# A nanobody against demethyldecarbamoylnovobiocin O-methyltransferase

The surface covered by this nanobody combined a helical stretch near the target's N-terminus with loops rich in aspartate, aromatic residues and leucine. The target was demethyldecarbamoylnovobiocin O-methyltransferase from Actinomycetes. Every structure and binding outcome described here was computed, and none was measured.

Target sequence: MHHRPTTALNLTELADWLLEHHGDTVDADRLPAIRSELEQLGARKSPGAVVELGCYQGAMALWMRAVLDATGQRDRHVHVYDSFQGLPERGSRDPELFAAGYLRAEPEQVLDLHARWGRTPPTIHPGWFTDTLPAQLPEKIAFAYLDGDYYDSIHTCLSVCVPRMTPGGTLIVDDYADLEANPQAWNGLPGVKAACEDYFDAPSPLEVISGAGDLAFGRYTAPVAGGGQ

Starting nanobody: QVQLVESGGGMVQPGGSLRLSCAASGFTFSSFTMSWVRRAPGKGPEWVSSIISDGRDTLYADSVKGRFTISRDNAKNTLYLQMNSLKPEDTALYYCAKTSAKHPGRVLDWGQGTQVTVSS

Predicted starting complex, target first:
Amino acid sequence: MHHRPTTALNLTELADWLLEHHGDTVDADRLPAIRSELEQLGARKSPGAVVELGCYQGAMALWMRAVLDATGQRDRHVHVYDSFQGLPERGSRDPELFAAGYLRAEPEQVLDLHARWGRTPPTIHPGWFTDTLPAQLPEKIAFAYLDGDYYDSIHTCLSVCVPRMTPGGTLIVDDYADLEANPQAWNGLPGVKAACEDYFDAPSPLEVISGAGDLAFGRYTAPVAGGGQ
Amino acid sequence: QVQLVESGGGMVQPGGSLRLSCAASGFTFSSFTMSWVRRAPGKGPEWVSSIISDGRDTLYADSVKGRFTISRDNAKNTLYLQMNSLKPEDTALYYCAKTSAKHPGRVLDWGQGTQVTVSS
């Protein structure tokens, strides 16, 4: 039976739409960077779920679903985690720019966005990371996108996600600004890099990913289990 | 192409008021957080204020809180900054900036700026 490859035909259209209507949370550097991760995931046939920690209104979640559908990964589960109450109280390593409660979103926005594009919605886990991740994060993670903004959020996400990564699985930390390696990086959330340094110890194992603009990604690759090497 | 054109700057005495405007084109204005950023003589950029895409949330730097009011008119693709009780320290080139809801200090696109000078 020949399957119709309809979802591959729509990625350009979806990317253009997201950039126009959700350019507040995704951009021309982020969309192709995440697409590349999921394409590599499909090529390797790695087991495990895809998770987004800090999903806001679900624009990146929709992008990830569409890429998975277009790359033969329709059976791969996507899970999203967000307080849906906005930002937590900042810590001492976080900027003074924001207040707690800023960027509140509703789970219905994630559902509505997926319905608009006829895509299967993710499993949505409302609540603070300390309350949801220990019990509700999948036991096997193939790819994780961490967009939690504040030190405590990122550190918590790493603490639960990294031990559950499948061999060769990858994790992207958004707003990871290593200005030595990437002088163009946006550095408005310094708690993110600090959390990574405290979790992984110096020197960080994160690969610095840059873009055409001020993209600030840190990429972690879980060790491949030796099968005789 | 994104275009952001500021206007409404000028010279005022301390305690005076000004209203800045920014005409936006080349993007879906109602889909982006918009910000005001200023650059005082000899200093780097300083974030002033932001307003999310639908106008529900506003943020202000401590130095301007209670004196400045950011607003937007999505039907006219226009961003505003009402500046009251102006001080000499507010003297700067004021830029309209297209930014991000999660990162309102992260500038995606800049205008050319409008000069505000507060002096007796």

Residues are numbered sequentially along each chain, without an antibody numbering scheme. In the starting model, CDR1 lay along target residues E20 to D24, and binder T33 and A101 both hydrogen-bonded to target D24. CDR2 covered target F98 and Y102, while binder K102 and R106 in CDR3 paired with target aspartates. Each round altered the best design so far and was judged against it.

## Round 1: H103→R

H103→R in CDR3 was predicted to improve binding and was carried forward. The histidine had hydrogen-bonded to target D175 and rested against target W186. Arginine kept the tryptophan contact and formed a salt bridge with D175, while binder K102 gained one with target D149. A positive charge probably suited this acidic patch well enough to offset the nearby target R30.

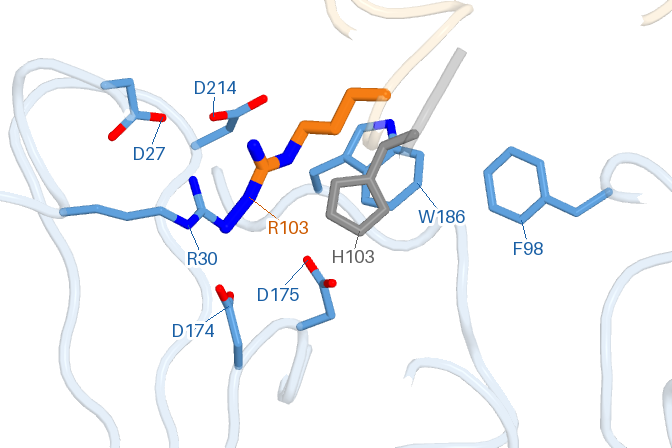
H103→R, with the old side chain in gray, the new one in orange and target residues, including R30, D175 and W186, in blue. Dashes in these pictures mark polar contacts in a single prediction; the text follows the consensus of the predictions, so the two can differ.

## Round 2: F32→Y/T33→Y

The CDR1 pair F32→Y/T33→Y was strongly disfavored by the calculation and was dropped. Binder Y32 kept the phenylalanine's contact with target G23, also touched target D24 and hydrogen-bonded to the backbone of target L19. Binder Y33 gave up threonine's hydrogen bonds to D24 and reached target Y56 and Y102 instead, while binder I52 and D57 lost their packing against Y102. A bulky ring at position 33 may have disturbed both regions, although neither change was tested alone.

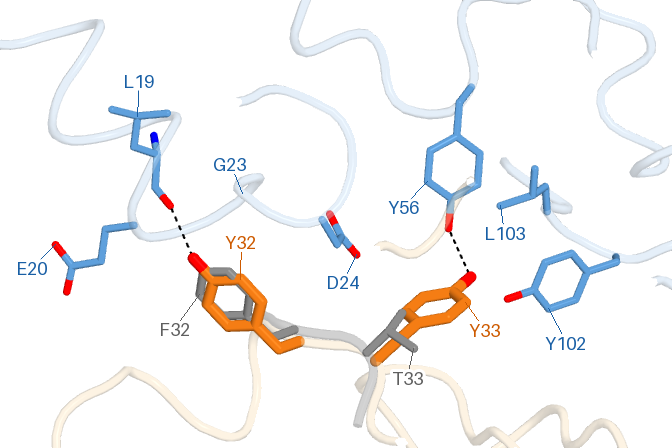
F32→Y/T33→Y with target L19, G23, D24, Y56 and Y102.

## Round 3: T28→P

T28→P in CDR1 was predicted to be neutral, so threonine stayed. Its hydrogen bond to target E20 gave way to proline packing against the same residue, which suggested that the bond was replaceable.

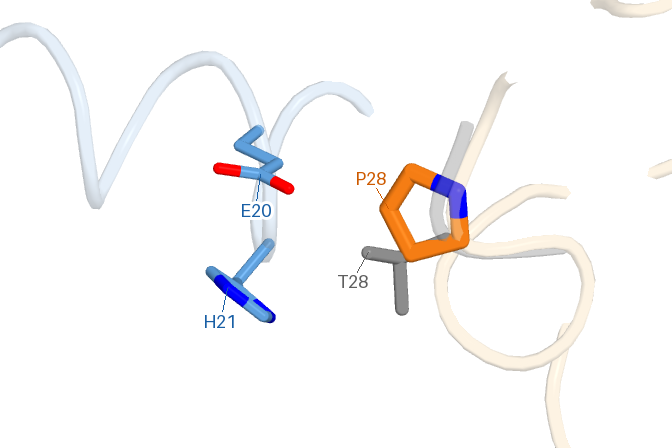
T28→P beside target E20 and H21.

## Round 4: L108→Y

L108→Y in CDR3 gave a better predicted binder and was kept. Leucine had made no consistent contact with the target, whereas tyrosine hydrogen-bonded to the backbone of target G23. Binder S100 also traded packing against target D24 for a hydrogen bond to its backbone. The longer, hydroxyl-tipped side chain plausibly helped by reaching a loop that leucine could not engage.

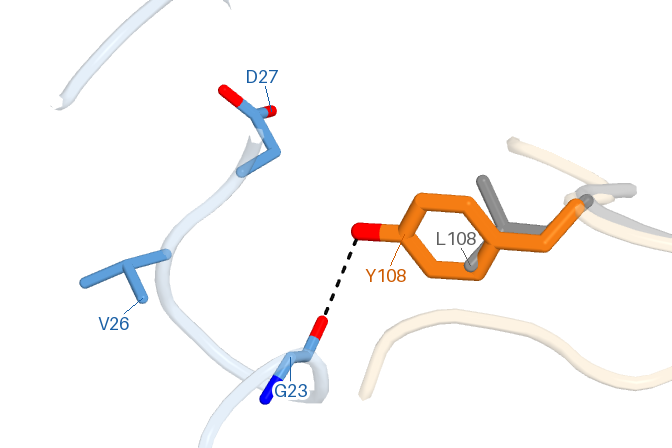
L108→Y near target G23, V26 and D27.

## Round 5: T28→P/S100→P

Together, T28→P/S100→P were predicted to be beneficial, and both prolines were retained. In CDR1, P28 lay against target E20 and H21 in place of threonine's hydrogen bonds to E20. In CDR3, P100 lost serine's bond to the backbone of target D24 and only grazed that residue. Binder A101 lost one hydrogen bond to D24 but gained contact with target L103, and binder R103 exchanged its salt bridge with target D175 for one with target D27.

The earlier neutral result for T28→P pointed toward P100, perhaps through stiffening of CDR3. That result preceded L108→Y, however, so a joint effect remained possible.

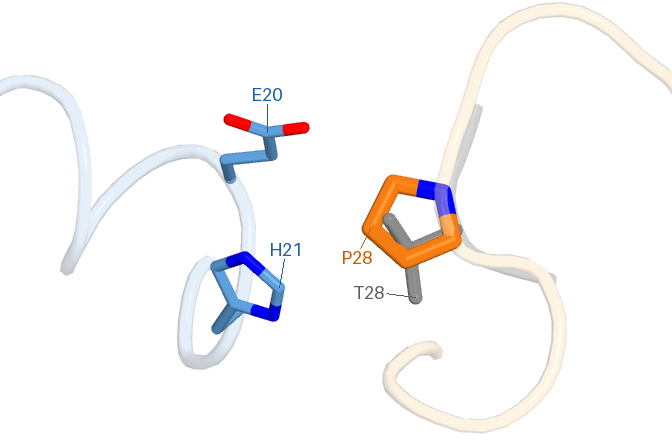
The T28→P change of this pair, with target E20 and H21.

## Round 6: T33→N

T33→N in CDR1 was predicted to impair binding severely and was discarded. Threonine had packed against target D24 and hydrogen-bonded to it through both backbone and side chain. Asparagine bonded to target Y102 instead. New salt bridges from binder R103 to target D174 and D175 did not make up the difference. As with tyrosine at this position, losing the hold on D24 was the likely cost.

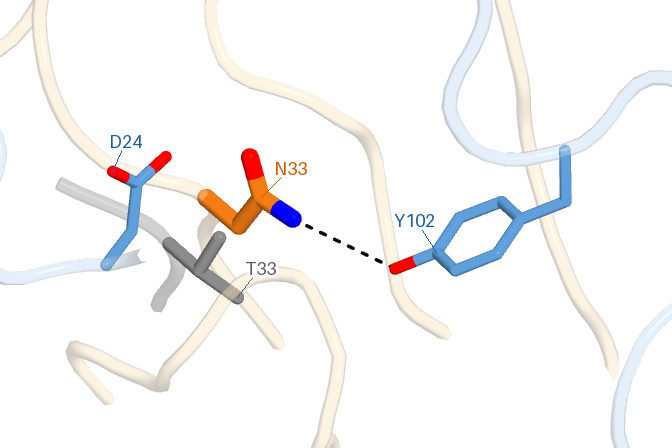
T33→N with target D24 and Y102.

## Round 7: D57→I

D57→I in CDR2 produced a much poorer predicted binder, and aspartate was retained. Both side chains lay against target Y102, but isoleucine could not reproduce the hydrogen bond to the backbone of target L103. Binder A101 also lost contact with L103, and binder R103 with target D214. The aspartate may therefore have helped seat the neighboring CDR3 as well as its own loop.

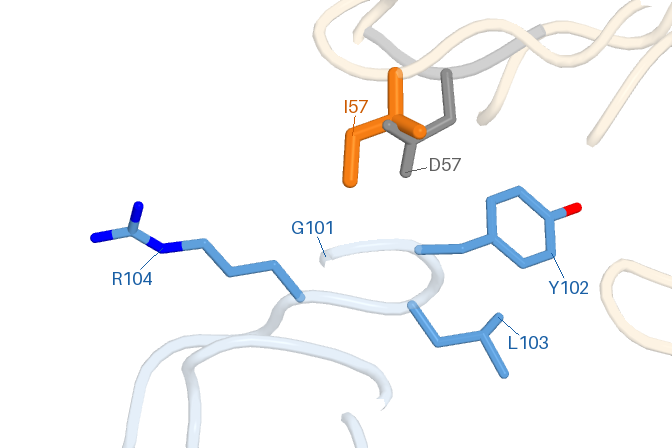
D57→I alongside target G101, Y102, L103 and R104.

## Round 8: F32→W

The calculation favored F32→W in CDR1, and it joined the best design so far. Phenylalanine had touched target E20, G23 and D24. Tryptophan still covered G23 and D24 and added a hydrogen bond to the backbone of E20. An aromatic ring with its own NH donor apparently suited this spot, even though binder Y108 lost its bond to target G23.

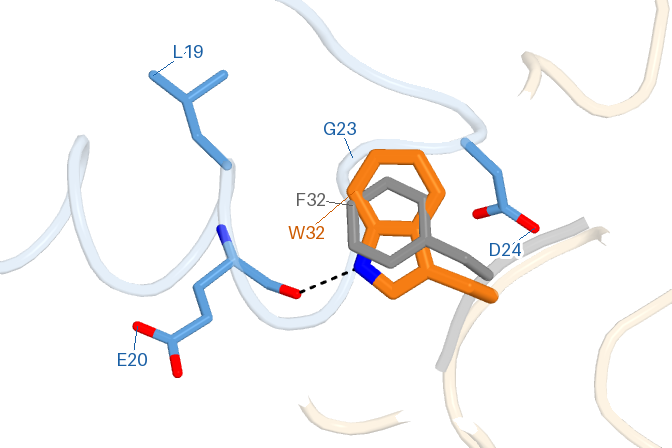
F32→W with target L19, E20, G23 and D24.

## Round 9: A101→Y/Y108→K

A101→Y/Y108→K in CDR3 was predicted to be strongly deleterious and was not kept. Binder Y101 preserved alanine's backbone hydrogen bonds to target D24 and Y102 and added packing against target D24, T25 and Y56. Binder K108, like the tyrosine before it, only brushed target G23 and D27. The contacts did not explain the loss, and neither change could be singled out.

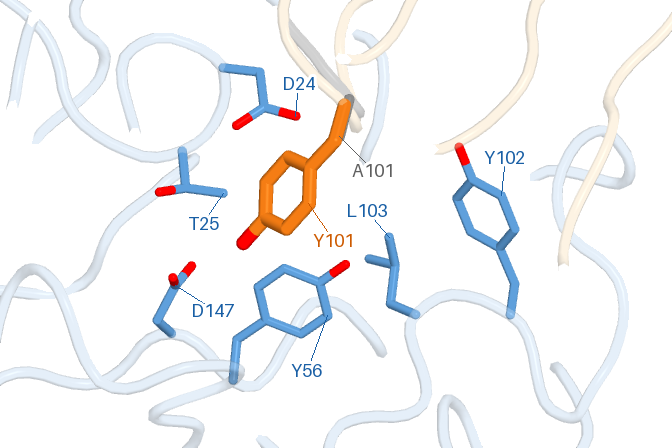
The A101→Y change of this pair, with target D24, T25, Y56, Y102 and L103.

## Round 10: P100→R

P100→R in CDR3 was heavily disfavored by the calculation, so proline stayed. Where proline had made only marginal contact with target D24, arginine hydrogen-bonded to the backbone of target G23. However, binder W32 and T33 stopped packing against D24, and binder A101 exchanged its backbone-to-backbone bond with D24 for one to the side chain. Disturbing this network probably outweighed the new bond.

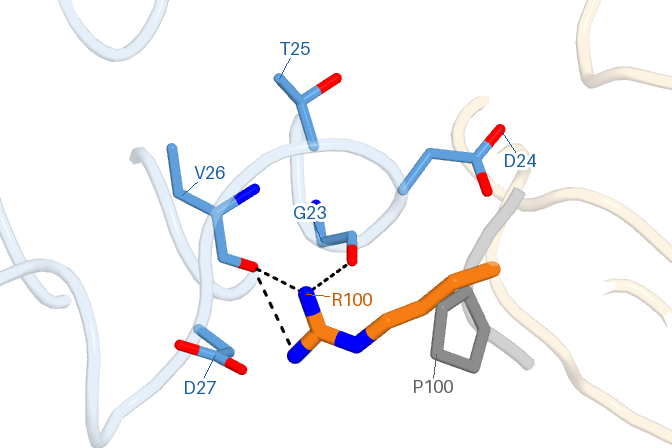
P100→R beside the target loop from G23 to D27.

## Round 11: R103→W

R103→W in CDR3 gave a poorer predicted binder and was set aside. Tryptophan lay against target R30 and W186 and hydrogen-bonded to target D175, but arginine's salt bridges to target D27 and D214 were gone. Binder R106 took over both partners without fully compensating. Together with the histidine comparison, this suggested that a positive charge served position 103 better than an aromatic ring.

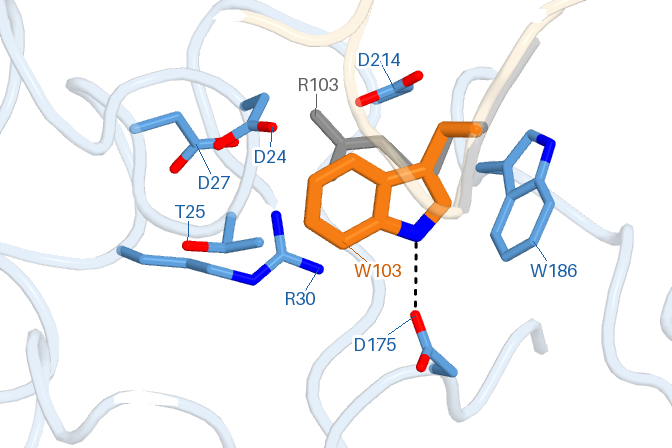
R103→W among target D27, R30, D175, W186 and D214.

## Round 12: T99→R

T99→R in CDR3 was predicted to impair binding greatly and was rejected. Neither side chain made more than glancing contact with target D24, and the only contact lost was between binder A101 and target L103. That hardly accounted for so large an effect, though the long, charged side chain may have fitted poorly at the base of the loop.

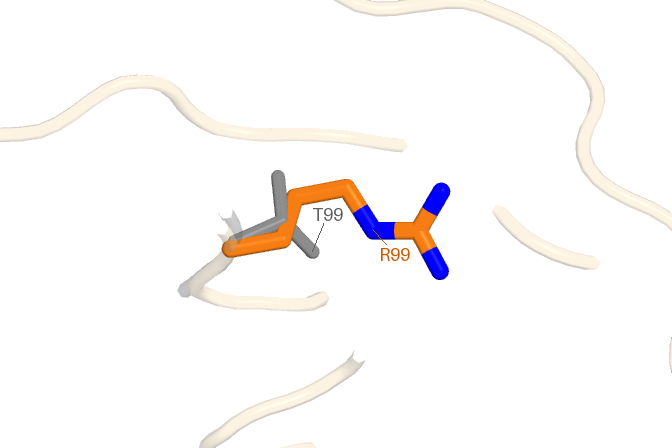
T99→R, with no target residue near enough to be drawn.

## Round 13: A101→K

A101→K in CDR3 left predicted binding essentially unchanged, and alanine remained. Lysine preserved the backbone hydrogen bonds to target D24 and Y102 and the contact with target L103, and also reached target T25 and Y56. The extra packing brought no evident gain, suggesting that this position worked mainly through its backbone.

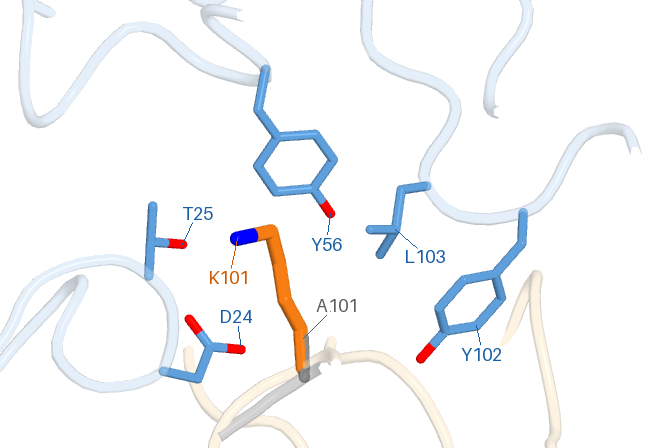
A101→K with target D24, T25, Y56, Y102 and L103.

## Round 14: S31→A

The calculation was indifferent to S31→A in CDR1, which was not adopted. Serine and alanine both rested against target H21, so the hydroxyl appeared to contribute little.

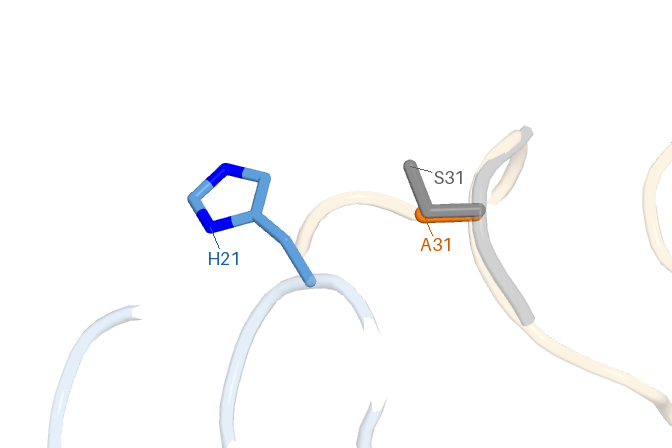
S31→A next to target H21.

## Round 15: P100→I

P100→I in CDR3 was predicted to be highly deleterious, and proline was kept. Isoleucine packed against target D24 more fully than proline had, but binder T33 lost its packing and backbone hydrogen bond to that residue. Binder A101 again traded its bond to the D24 backbone for one to the side chain. Serine and proline had both allowed the backbone pairing, whereas isoleucine and arginine broke it, which suggested that position 100 had little room for bulk.

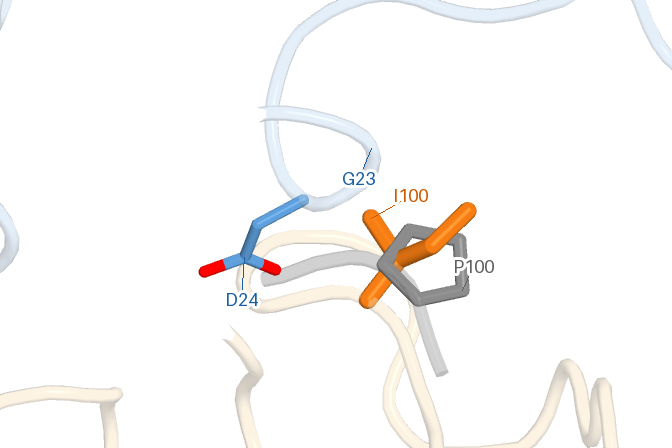
P100→I with target G23 and D24.

## The resulting design: T28→P/F32→W/S100→P/H103→R/L108→Y

The best design overall was the one reached in round 8. It was a far better predicted binder than the starting nanobody, and its interface was modelled with confidence.

Final nanobody: QVQLVESGGGMVQPGGSLRLSCAASGFPFSSWTMSWVRRAPGKGPEWVSSIISDGRDTLYADSVKGRFTISRDNAKNTLYLQMNSLKPEDTALYYCAKTPAKRPGRVYDWGQGTQVTVSS

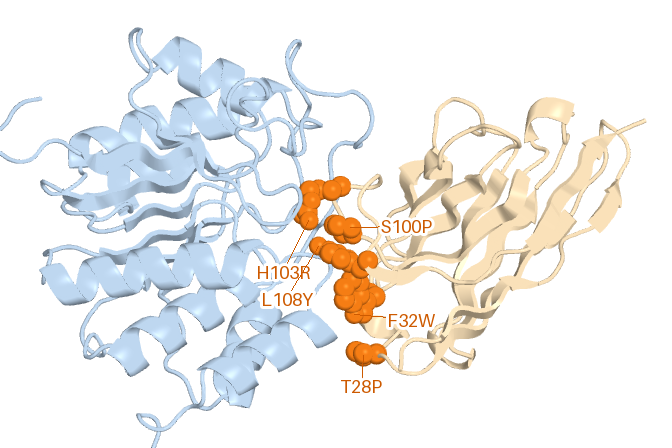
The whole final complex, with the target in pale blue, the binder in pale orange and the side chains that differ from the start as orange spheres.

## What this target wanted from a binder

The predictions favored a close hold on target D24, supplied by threonine at binder position 33 and the backbone of position 101, where alanine sufficed. Around that hold, they preferred tryptophan at 32 and a compact proline at 100. Tyrosine was favored over leucine at 108, although its hydrogen bond did not persist, and positions 28 and 31 tolerated the small substitutions tried.

Elsewhere, the predictions favored aspartate at binder position 57, bonded to the target backbone, and arginine at 103, facing the acidic loops. Binder K102 added salt bridges, and binder W47, I52 and L59 covered target L97, F98 and Y102, but these positions were never varied.

The calculations argued against replacing binder T33, putting bulky side chains at 99 or 100, making 57 hydrophobic or exchanging the charge at 103 for a ring. In no round did added contacts compensate for losing a hydrogen bond from binder T33 to target D24, or the backbone pairing of binder A101 with that residue.